Interviewer: The target is a cystatin domain-containing protein from Unionidae.

Target sequence: MARMCGGIGEEMKPTEKVHSMIAEFREEIEQKTGKNFAEFEALKFASQLVAGTNYFIKIKVGPSECIHVRLYEALPHTHEPVKLNAILEGRKIEDAIDYF

Starting minibinder: SNKRKAFKILVEFFEMLLDHLQSQNFKGYKKWKKIFKKVKKKGDLKEAQKKIEEALNKVKTSPKDREEFLKGVQETIQEYQ

Structure prediction before any mutation:
């Protein structure tokens, strides 16, 4: 079933939770991209309610380069760990966060 | 106690909804933030469930995702009765 594209929220400043999440996932992200990033700082995020929460996070990884990652947090009662579900490379700092 | 455990999980459900109301620029967000503080202070499981269901109706999402959220809330209450 195709995921609904609507309901993604506005871009927001990173929270402490967002900073903690990308720090936790940095090693996995570097492994999957095959890169060792000199910079790794969340600039913005957006979220979407999907029987849990999709977090779309814009991460600065160089002077003129971002990646976007999608993390999924299941509903609280499941007690499941957050998961890294997608990485979008080669983004510009000014690129908007879009559904992916 | 089991009620206390269930209430803590419901608070997490409510926090998730508040975050979504804020990110969606819902006009009533400040009202709901006040409601959440009162619910959290009171500690009443039935009132928390009622307010969570009301808040969920304000969040933009699919009917399927809304249903799964509600099911999770209901399961939490049943599991810890």
């Amino acid at each position: 079933m195709a995921r609904m594209c609507g309901g993604i929220g506005e871009e927001m400043k990173p929270t402490e939770k967002v900073h903690s999440m990308i720090a936790e996932f940095r090693e996995e992200i570097e492994q999957k991209t095959g890169k060792n990033f000199a910079e790794f700082e969340a600039l913005k995020f957006a979220s979407q309610l999907v029987a849990g929460t999709n977090y779309f996070i814009k991460i600065k990884v160089g002077p003129s380069e971002c990646i976007h990652v999608r993390l999924y947090e299941a509903l609280p009662h499941t007690h499941e760990p957050v998961k890294l579900n997608a990485i979008l490379e080669g983004r510009k700092i000014e690129d908007a966060i879009d559904y992916f | 106690s089991n009620k206390r455990k269930a209430f803590k999980i419901l608070v997490e459900f409510f926090e998730m909804l508040l975050d979504h109301l804020q990110s969606q620029n819902f006009k009533g967000y400040k009202k709901w933030k006040k409601i959440f503080k009162k619910v959290k202070k009171k500690g009443d499981l039935k009132e928390a469930q009622k307010k969570i269901e009301e808040a969920l109706n304000k969040v933009k999402t699919s009917p399927k995702d809304r249903e799964e959220f509600l099911k999770g809330v209901q399961e939490t209450i049943q599991e810890y009765q």

Designer: Every structure and binding effect discussed here is computed, not measured.

Interviewer: The first candidate is K64I/E68D, in binder helix 4. K64 has no steady contact, and E68 rests against target A51. Is it better, worse or the same as our reference, the starting design?

Designer: Worse, by prediction. The binder shifts pose, with I64 against target L49 and D68 hydrogen-bonded to the A51 backbone. The new contacts apparently don't compensate for the shift.

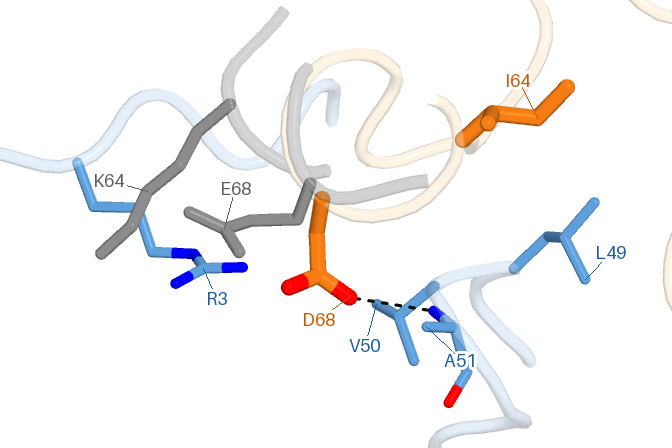
K64I/E68D near target L49, V50 and A51, with the old binder laid onto the new pose; old side chains are gray, new ones orange and target residues blue. Throughout, dashed lines are the polar contacts of just the one model drawn; the description keeps to bonds found in a majority of the models.

Interviewer: G72, in helix 4, grazes target H77. Would you tag G72L better, worse or a tie?

Designer: Predicted far worse, with no reliable pose. Glycine probably lets the helix approach the target where leucine has no room.

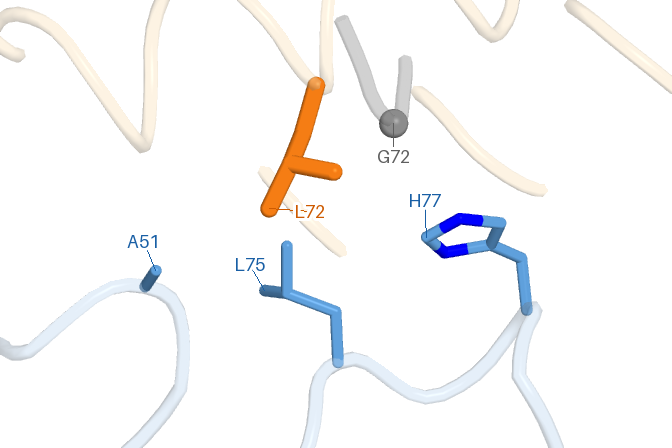
G72L beside target A51, L75 and H77.

Interviewer: H20, in helix 1, lies against target S47, Q48, L49 and T53, and hydrogen-bonds to T53. Does H20L impair binding?

Designer: Yes, severely in the prediction, which finds no convincing complex. Leucine's side chain cannot hydrogen-bond, and this partly polar strand surface may need that.

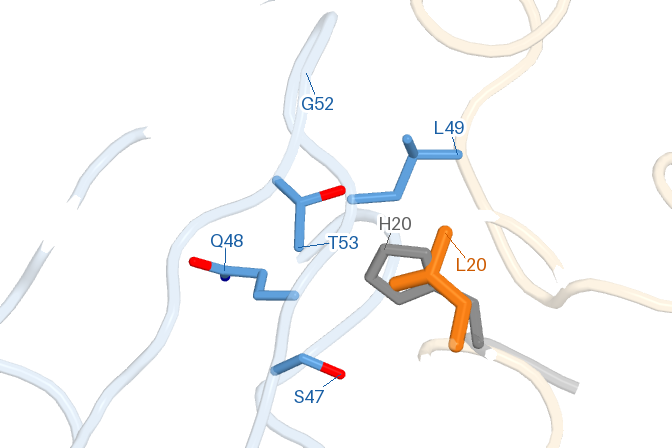
H20L with target S47, Q48, L49 and T53.

Interviewer: F13, in helix 1, packs against target L75, P76 and H77, while loop residue S62 touches target M4. What would you expect from F13L/S62F?

Designer: Probably much weaker binding. The binder has no clear placement. Losing the aromatic ring or crowding the loop could each be responsible.

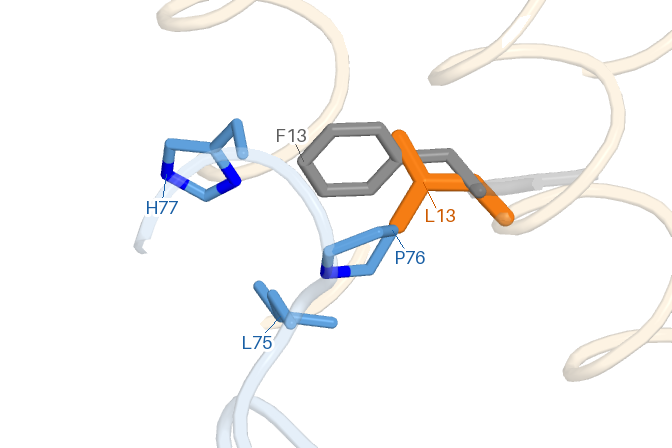
F13L beside target L75, P76 and H77.

Interviewer: S62T/K64A changes that serine by target M4 and the lysine without a steady partner. Does it tend to improve or spoil binding?

Designer: It tends to spoil predicted binding. Neither new residue holds a contact. Binder S23 gains a hydrogen bond to target S47, but binder D65 loses its bond to the target A51 backbone, perhaps because the nearby loop is disturbed.

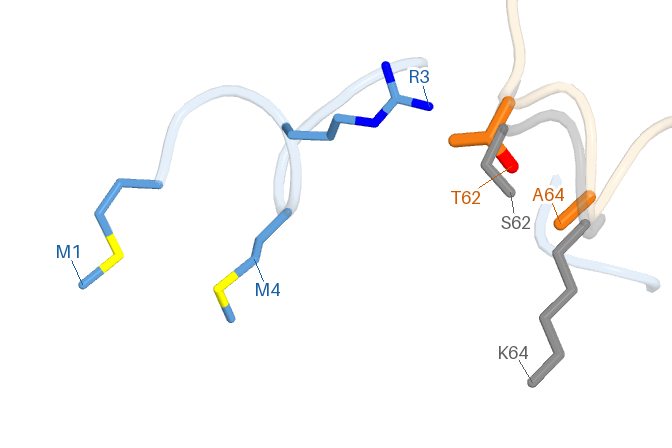
S62T/K64A near target M1, R3 and M4.

Interviewer: S23, in helix 1, shares a backbone hydrogen bond with target E10, and E68 rests on target A51. How does S23H/E68A compare with the reference?

Designer: It is predicted to be better and becomes the reference. H23 keeps the backbone bond, packs against target M12 and F45, and hydrogen-bonds to S47. A68 only brushes target A51 and L75. Histidine's polar ring plausibly suits that mixed patch, though removing the glutamate could also contribute.

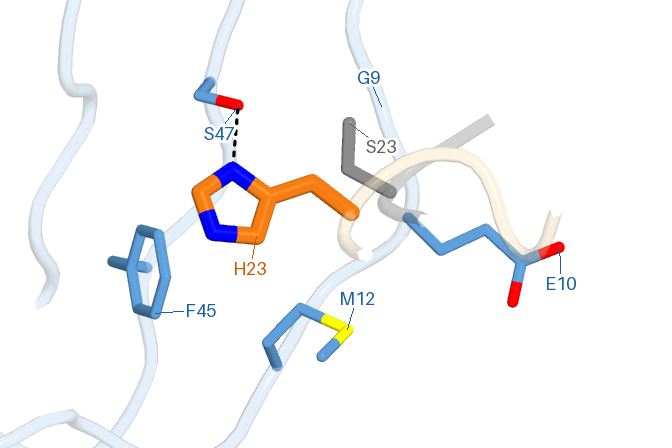
S23H among target E10, M12, F45 and S47.

Interviewer: H20 bonds to target T53, while D65, in helix 4, touches target V50 and bonds to the A51 backbone. Which tag fits H20N/D65N?

Designer: Far worse, as modelled, with no dependable pose. One position loses its ring and the other its charge, so polar anchors on both helices may suffer together.

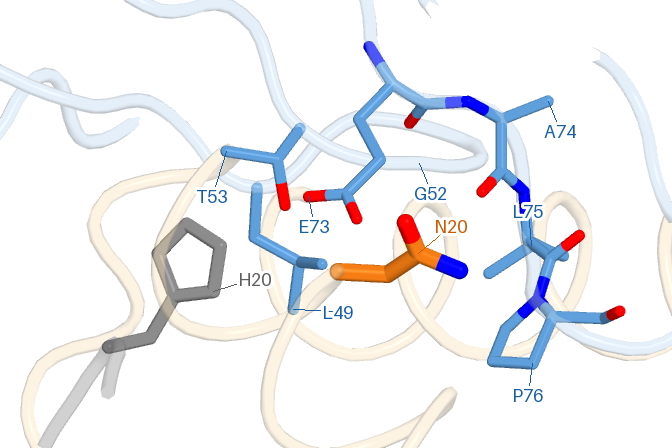
H20N near target L49, G52 and T53, with the variant laid onto the earlier design's pose.

Interviewer: E75, in helix 4, hydrogen-bonds to target H77. Does E75D impair binding?

Designer: No, predicted binding is about the same, and the reference stays. The shorter aspartate hardly reaches H77, suggesting that bond matters little.

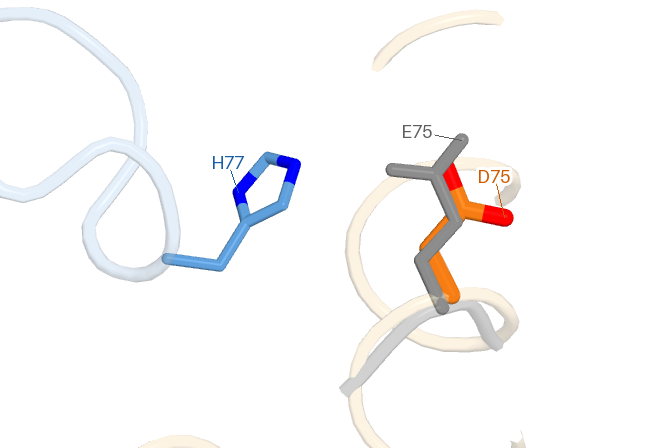
E75D beside target H77.

Interviewer: F13 covers target L75, P76 and H77, and F69, in helix 4, contacts target L49 and L75. What should F13P/F69Y do?

Designer: Probably weaken binding greatly. P13 keeps L75 and P76 but loses H77, while Y69 adds target A51 and G52. Binder T76 picks up H77, but binder I9 leaves P76 and H77, and binder M16 leaves L75. Proline likely distorts helix 1, although the tyrosine may share the blame.

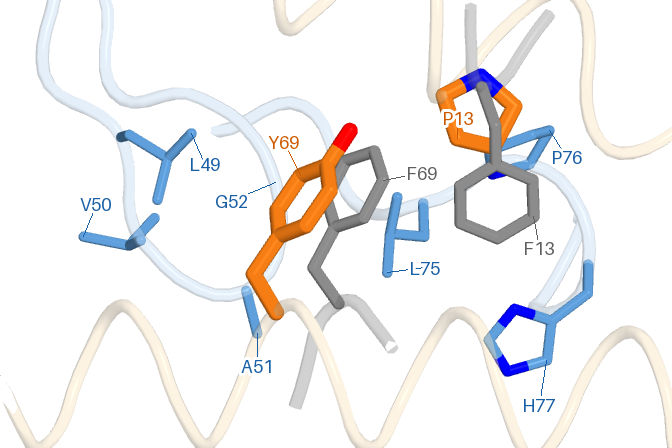
F13P/F69Y with target L49, A51, G52, L75, P76 and H77.

Interviewer: E12, in helix 1, leans on target P76, and H20 spans target S47 to L49 and T53. Does E12G/H20N tend to help or hurt?

Designer: The prediction is that it hurts. G12 scarcely touches P76, and binder M16 moves from P76 to target L49 and E73. N20 bonds to T53 and the L49 backbone and packs on L49, but loses S47 and Q48. Asparagine seems to replace histidine's bonding without its reach, and glycine may also loosen the helix.

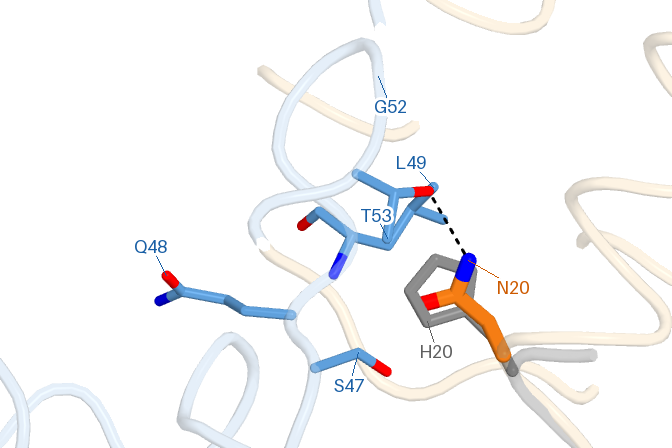
H20N with target S47, Q48, L49 and T53.

Interviewer: E12 contacts target P76, and A68 skims target A51 and L75. Is E12R/A68G better, worse or the same?

Designer: Worse, in the model. Both positions keep their contacts, but binder D65 loses its bond to target A51. Glycine may make helix 4 less stable, though the charge reversal could matter too.

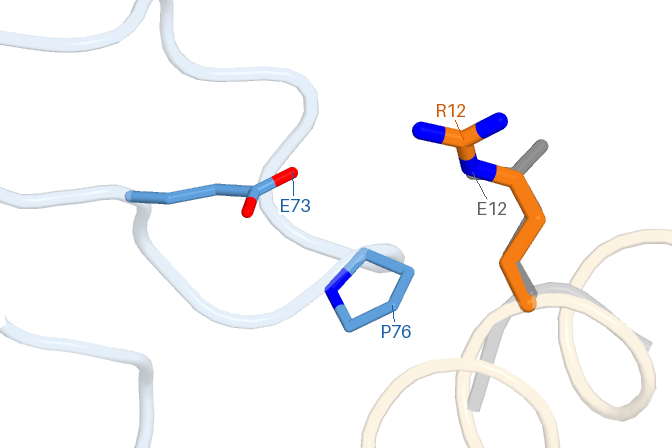
E12R near target E73 and P76.

Interviewer: In the binder's loops, N25 grazes target E10 and V59 packs against target L49. How would you tag N25R/V59W?

Designer: Far worse by prediction, with no settled pose. Tryptophan may be too large for valine's place, but I can't separate its effect from the arginine's.

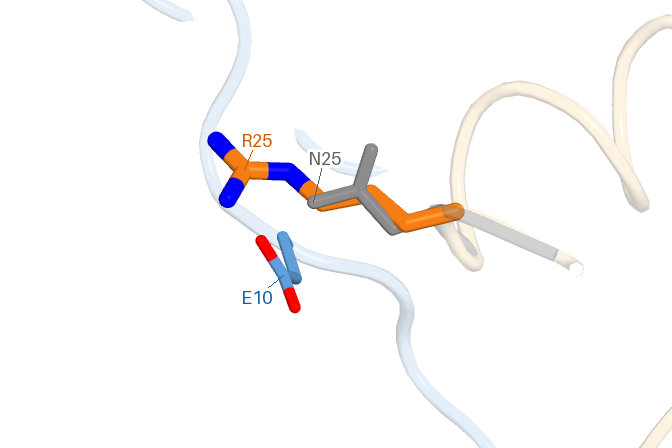
N25R near target E10, with the variant laid onto the earlier design's pose.

Interviewer: Loop residue T61 touches target L49 and bonds to its backbone, and F69 contacts target L49 and L75. Does T61I/F69Q impair binding?

Designer: Yes, the predicted loss is large. I61 touches L49 without the bond. Q69 keeps L75 and bonds to the target A51 backbone, but leaves L49. Binder D65 gains packing on A51, while binder M16 loses target G52 and binder Q24 its bond to target G7. A polar amide may be a poor filler between leucines.

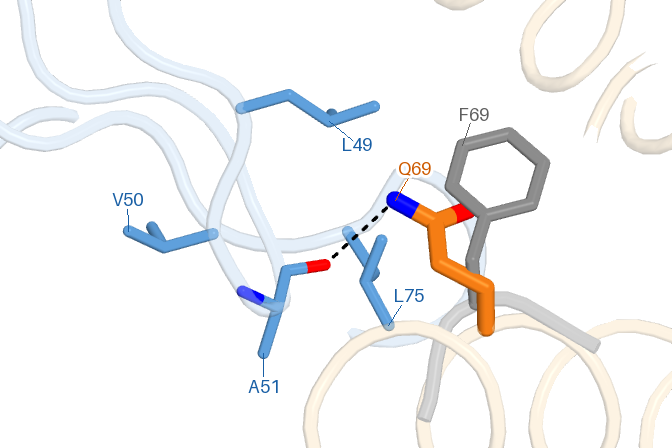
F69Q with target L49, A51 and L75.

Interviewer: What do you expect from T61I alone, replacing that same threonine at target L49?

Designer: Probably stronger binding, and it becomes the reference. I61 packs against L49, and binder M16 now does too. The backbone bond goes, as does binder E75's bond to target H77. Hydrophobic cover of L49 seems worth more than those bonds. This also points to F69Q as the damaging half of the previous pair.

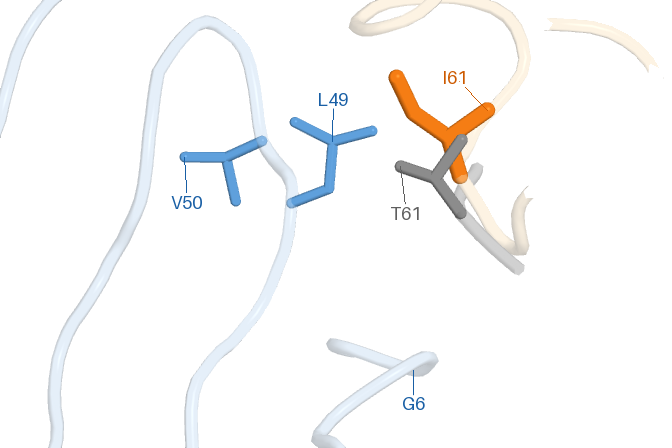
T61I beside target G6, L49 and V50.

Interviewer: F13 still sits on target L75, P76 and H77. Does F13W tend to improve or spoil binding?

Designer: It spoils predicted binding badly. W13 touches the same residues, but binder I9 loses P76 and binder M16 loses target L49 and G52. The larger ring may prop helix 1 away from the surface.

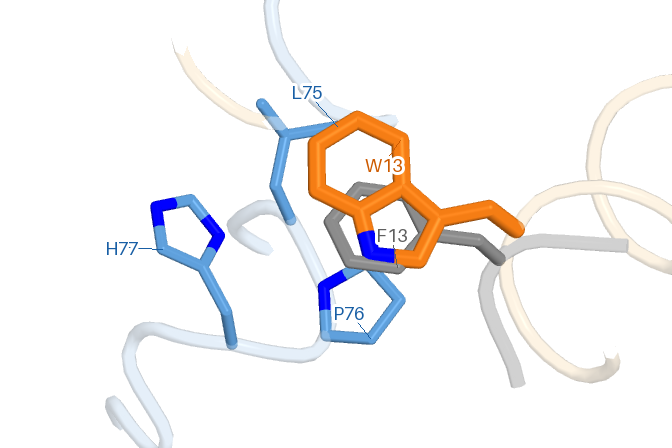
F13W against target L75, P76 and H77.

Interviewer: H23 engages target E10, M12, F45 and S47, and I61 covers target L49. Where does H23N/I61W stand against the reference?

Designer: It is computed to be far worse, and no trustworthy pose emerges. Asparagine may offer too little packing, tryptophan too much bulk, or both.

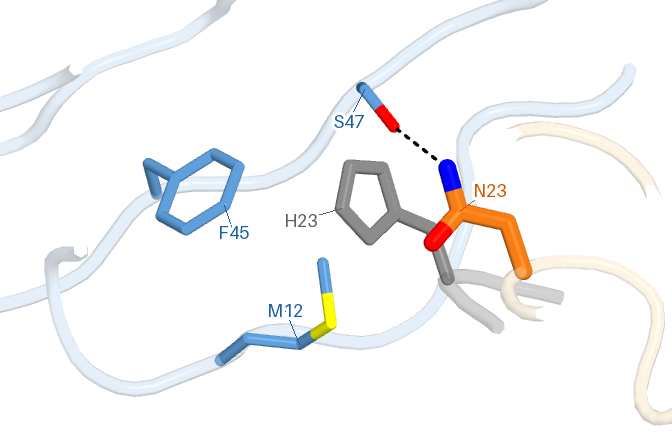
H23N near target M12, F45 and S47.

Interviewer: I9, in helix 1, touches target P76 and H77, and F13 touches those and L75. Better, worse or a tie for I9Y/F13V?

Designer: Predicted worse. Y9 keeps its partners, but V13 makes no lasting contact, probably because it is too short. Binder F69 gains target A51, while binder M16 loses target L49 and binder D65 its bond to A51. The tyrosine's own effect is unclear.

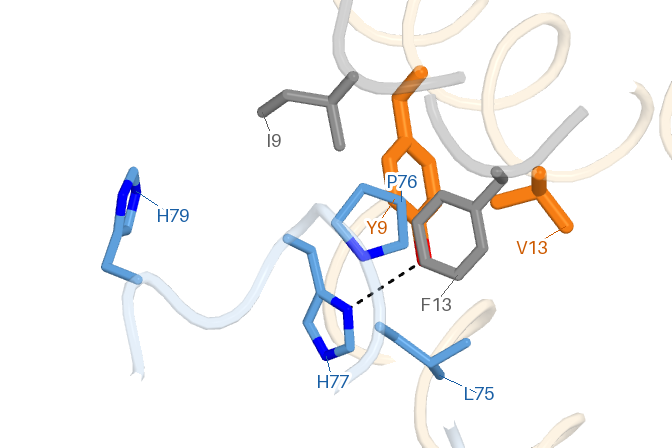
I9Y/F13V with target L75, P76, H77 and H79.

Interviewer: H23 packs against target M12 and F45 and bonds to E10 and S47. Does H23V impair binding?

Designer: Yes, heavily, according to the prediction. V23 retains only M12. Binder N25 gains a bond to E10, but binder F69 loses target L49. This single substitution suggests that histidine's reach and hydrogen bonding matter here.

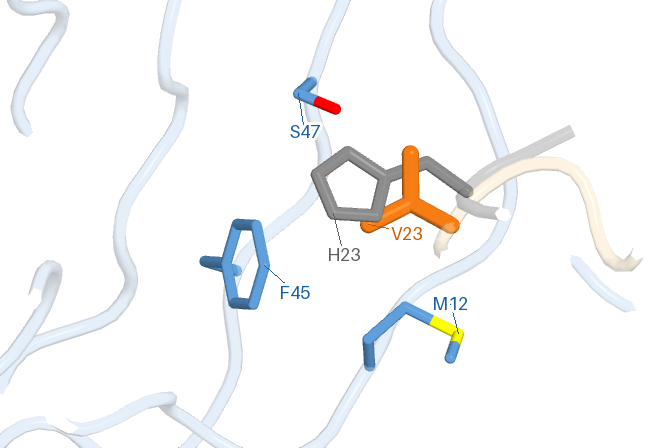
H23V beside target M12, F45 and S47.

Interviewer: L56, in helix 3, only grazes target L49. What would L56F do?

Designer: Probably weaken binding a great deal. F56 also just grazes L49, so the contacts don't explain it.

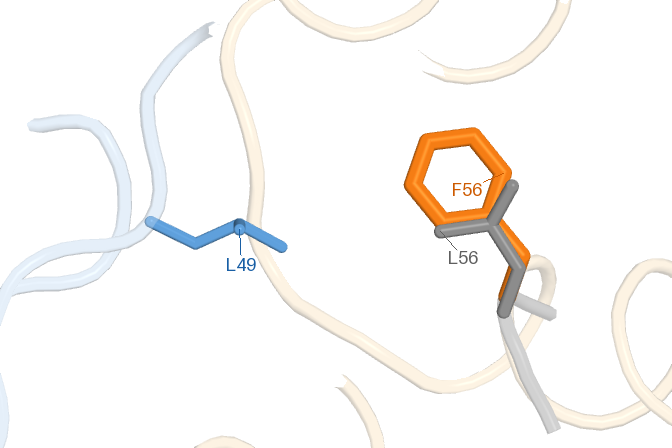
L56F near target L49.

Interviewer: Which design comes out best overall?

Designer: The one carrying S23H/T61I/E68A. It is predicted to bind far better than the start, with a confidently modelled interface.

Final sequence: SNKRKAFKILVEFFEMLLDHLQHQNFKGYKKWKKIFKKVKKKGDLKEAQKKIEEALNKVKISPKDREAFLKGVQETIQEYQ

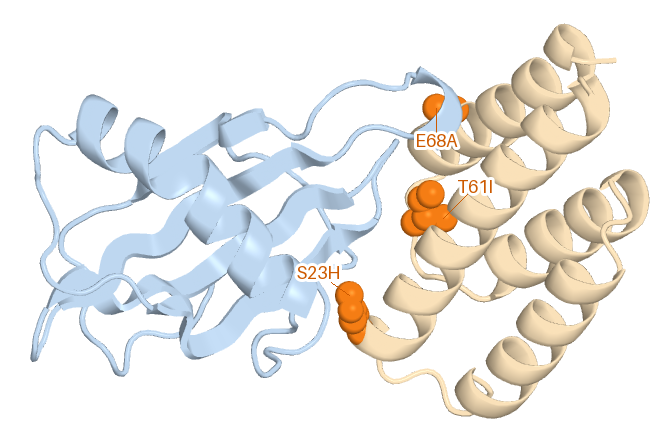
The final complex, with the target pale blue, the binder pale orange and side chains that differ from the start as orange spheres.

Interviewer: What does this target want from a binder?

Designer: The predictions favor hydrophobic side chains of fitting size at target L49 and along L75, P76 and H77. Binder M16, V59, I61 and F69 surround L49, with isoleucine preferred to threonine at 61. Binder F13 covers L75 to H77, with I9 and E12 alongside at P76, while M16 and F69 bridge the two patches.

At the more polar surfaces, they favor residues that both pack and hydrogen-bond: binder H20 at target T53, H23 at target M12, F45 and S47, and D65 at target V50 and A51. Binder E75's bond to target H77 appears dispensable.

They disfavor extra bulk at binder positions 13, 56 and 72, aliphatic replacements for H20 or H23, and glutamine at 69. Candidates with tryptophan at 59 or 61, or a new glycine or proline in a helix, also fare worse in prediction, though each carries another substitution too.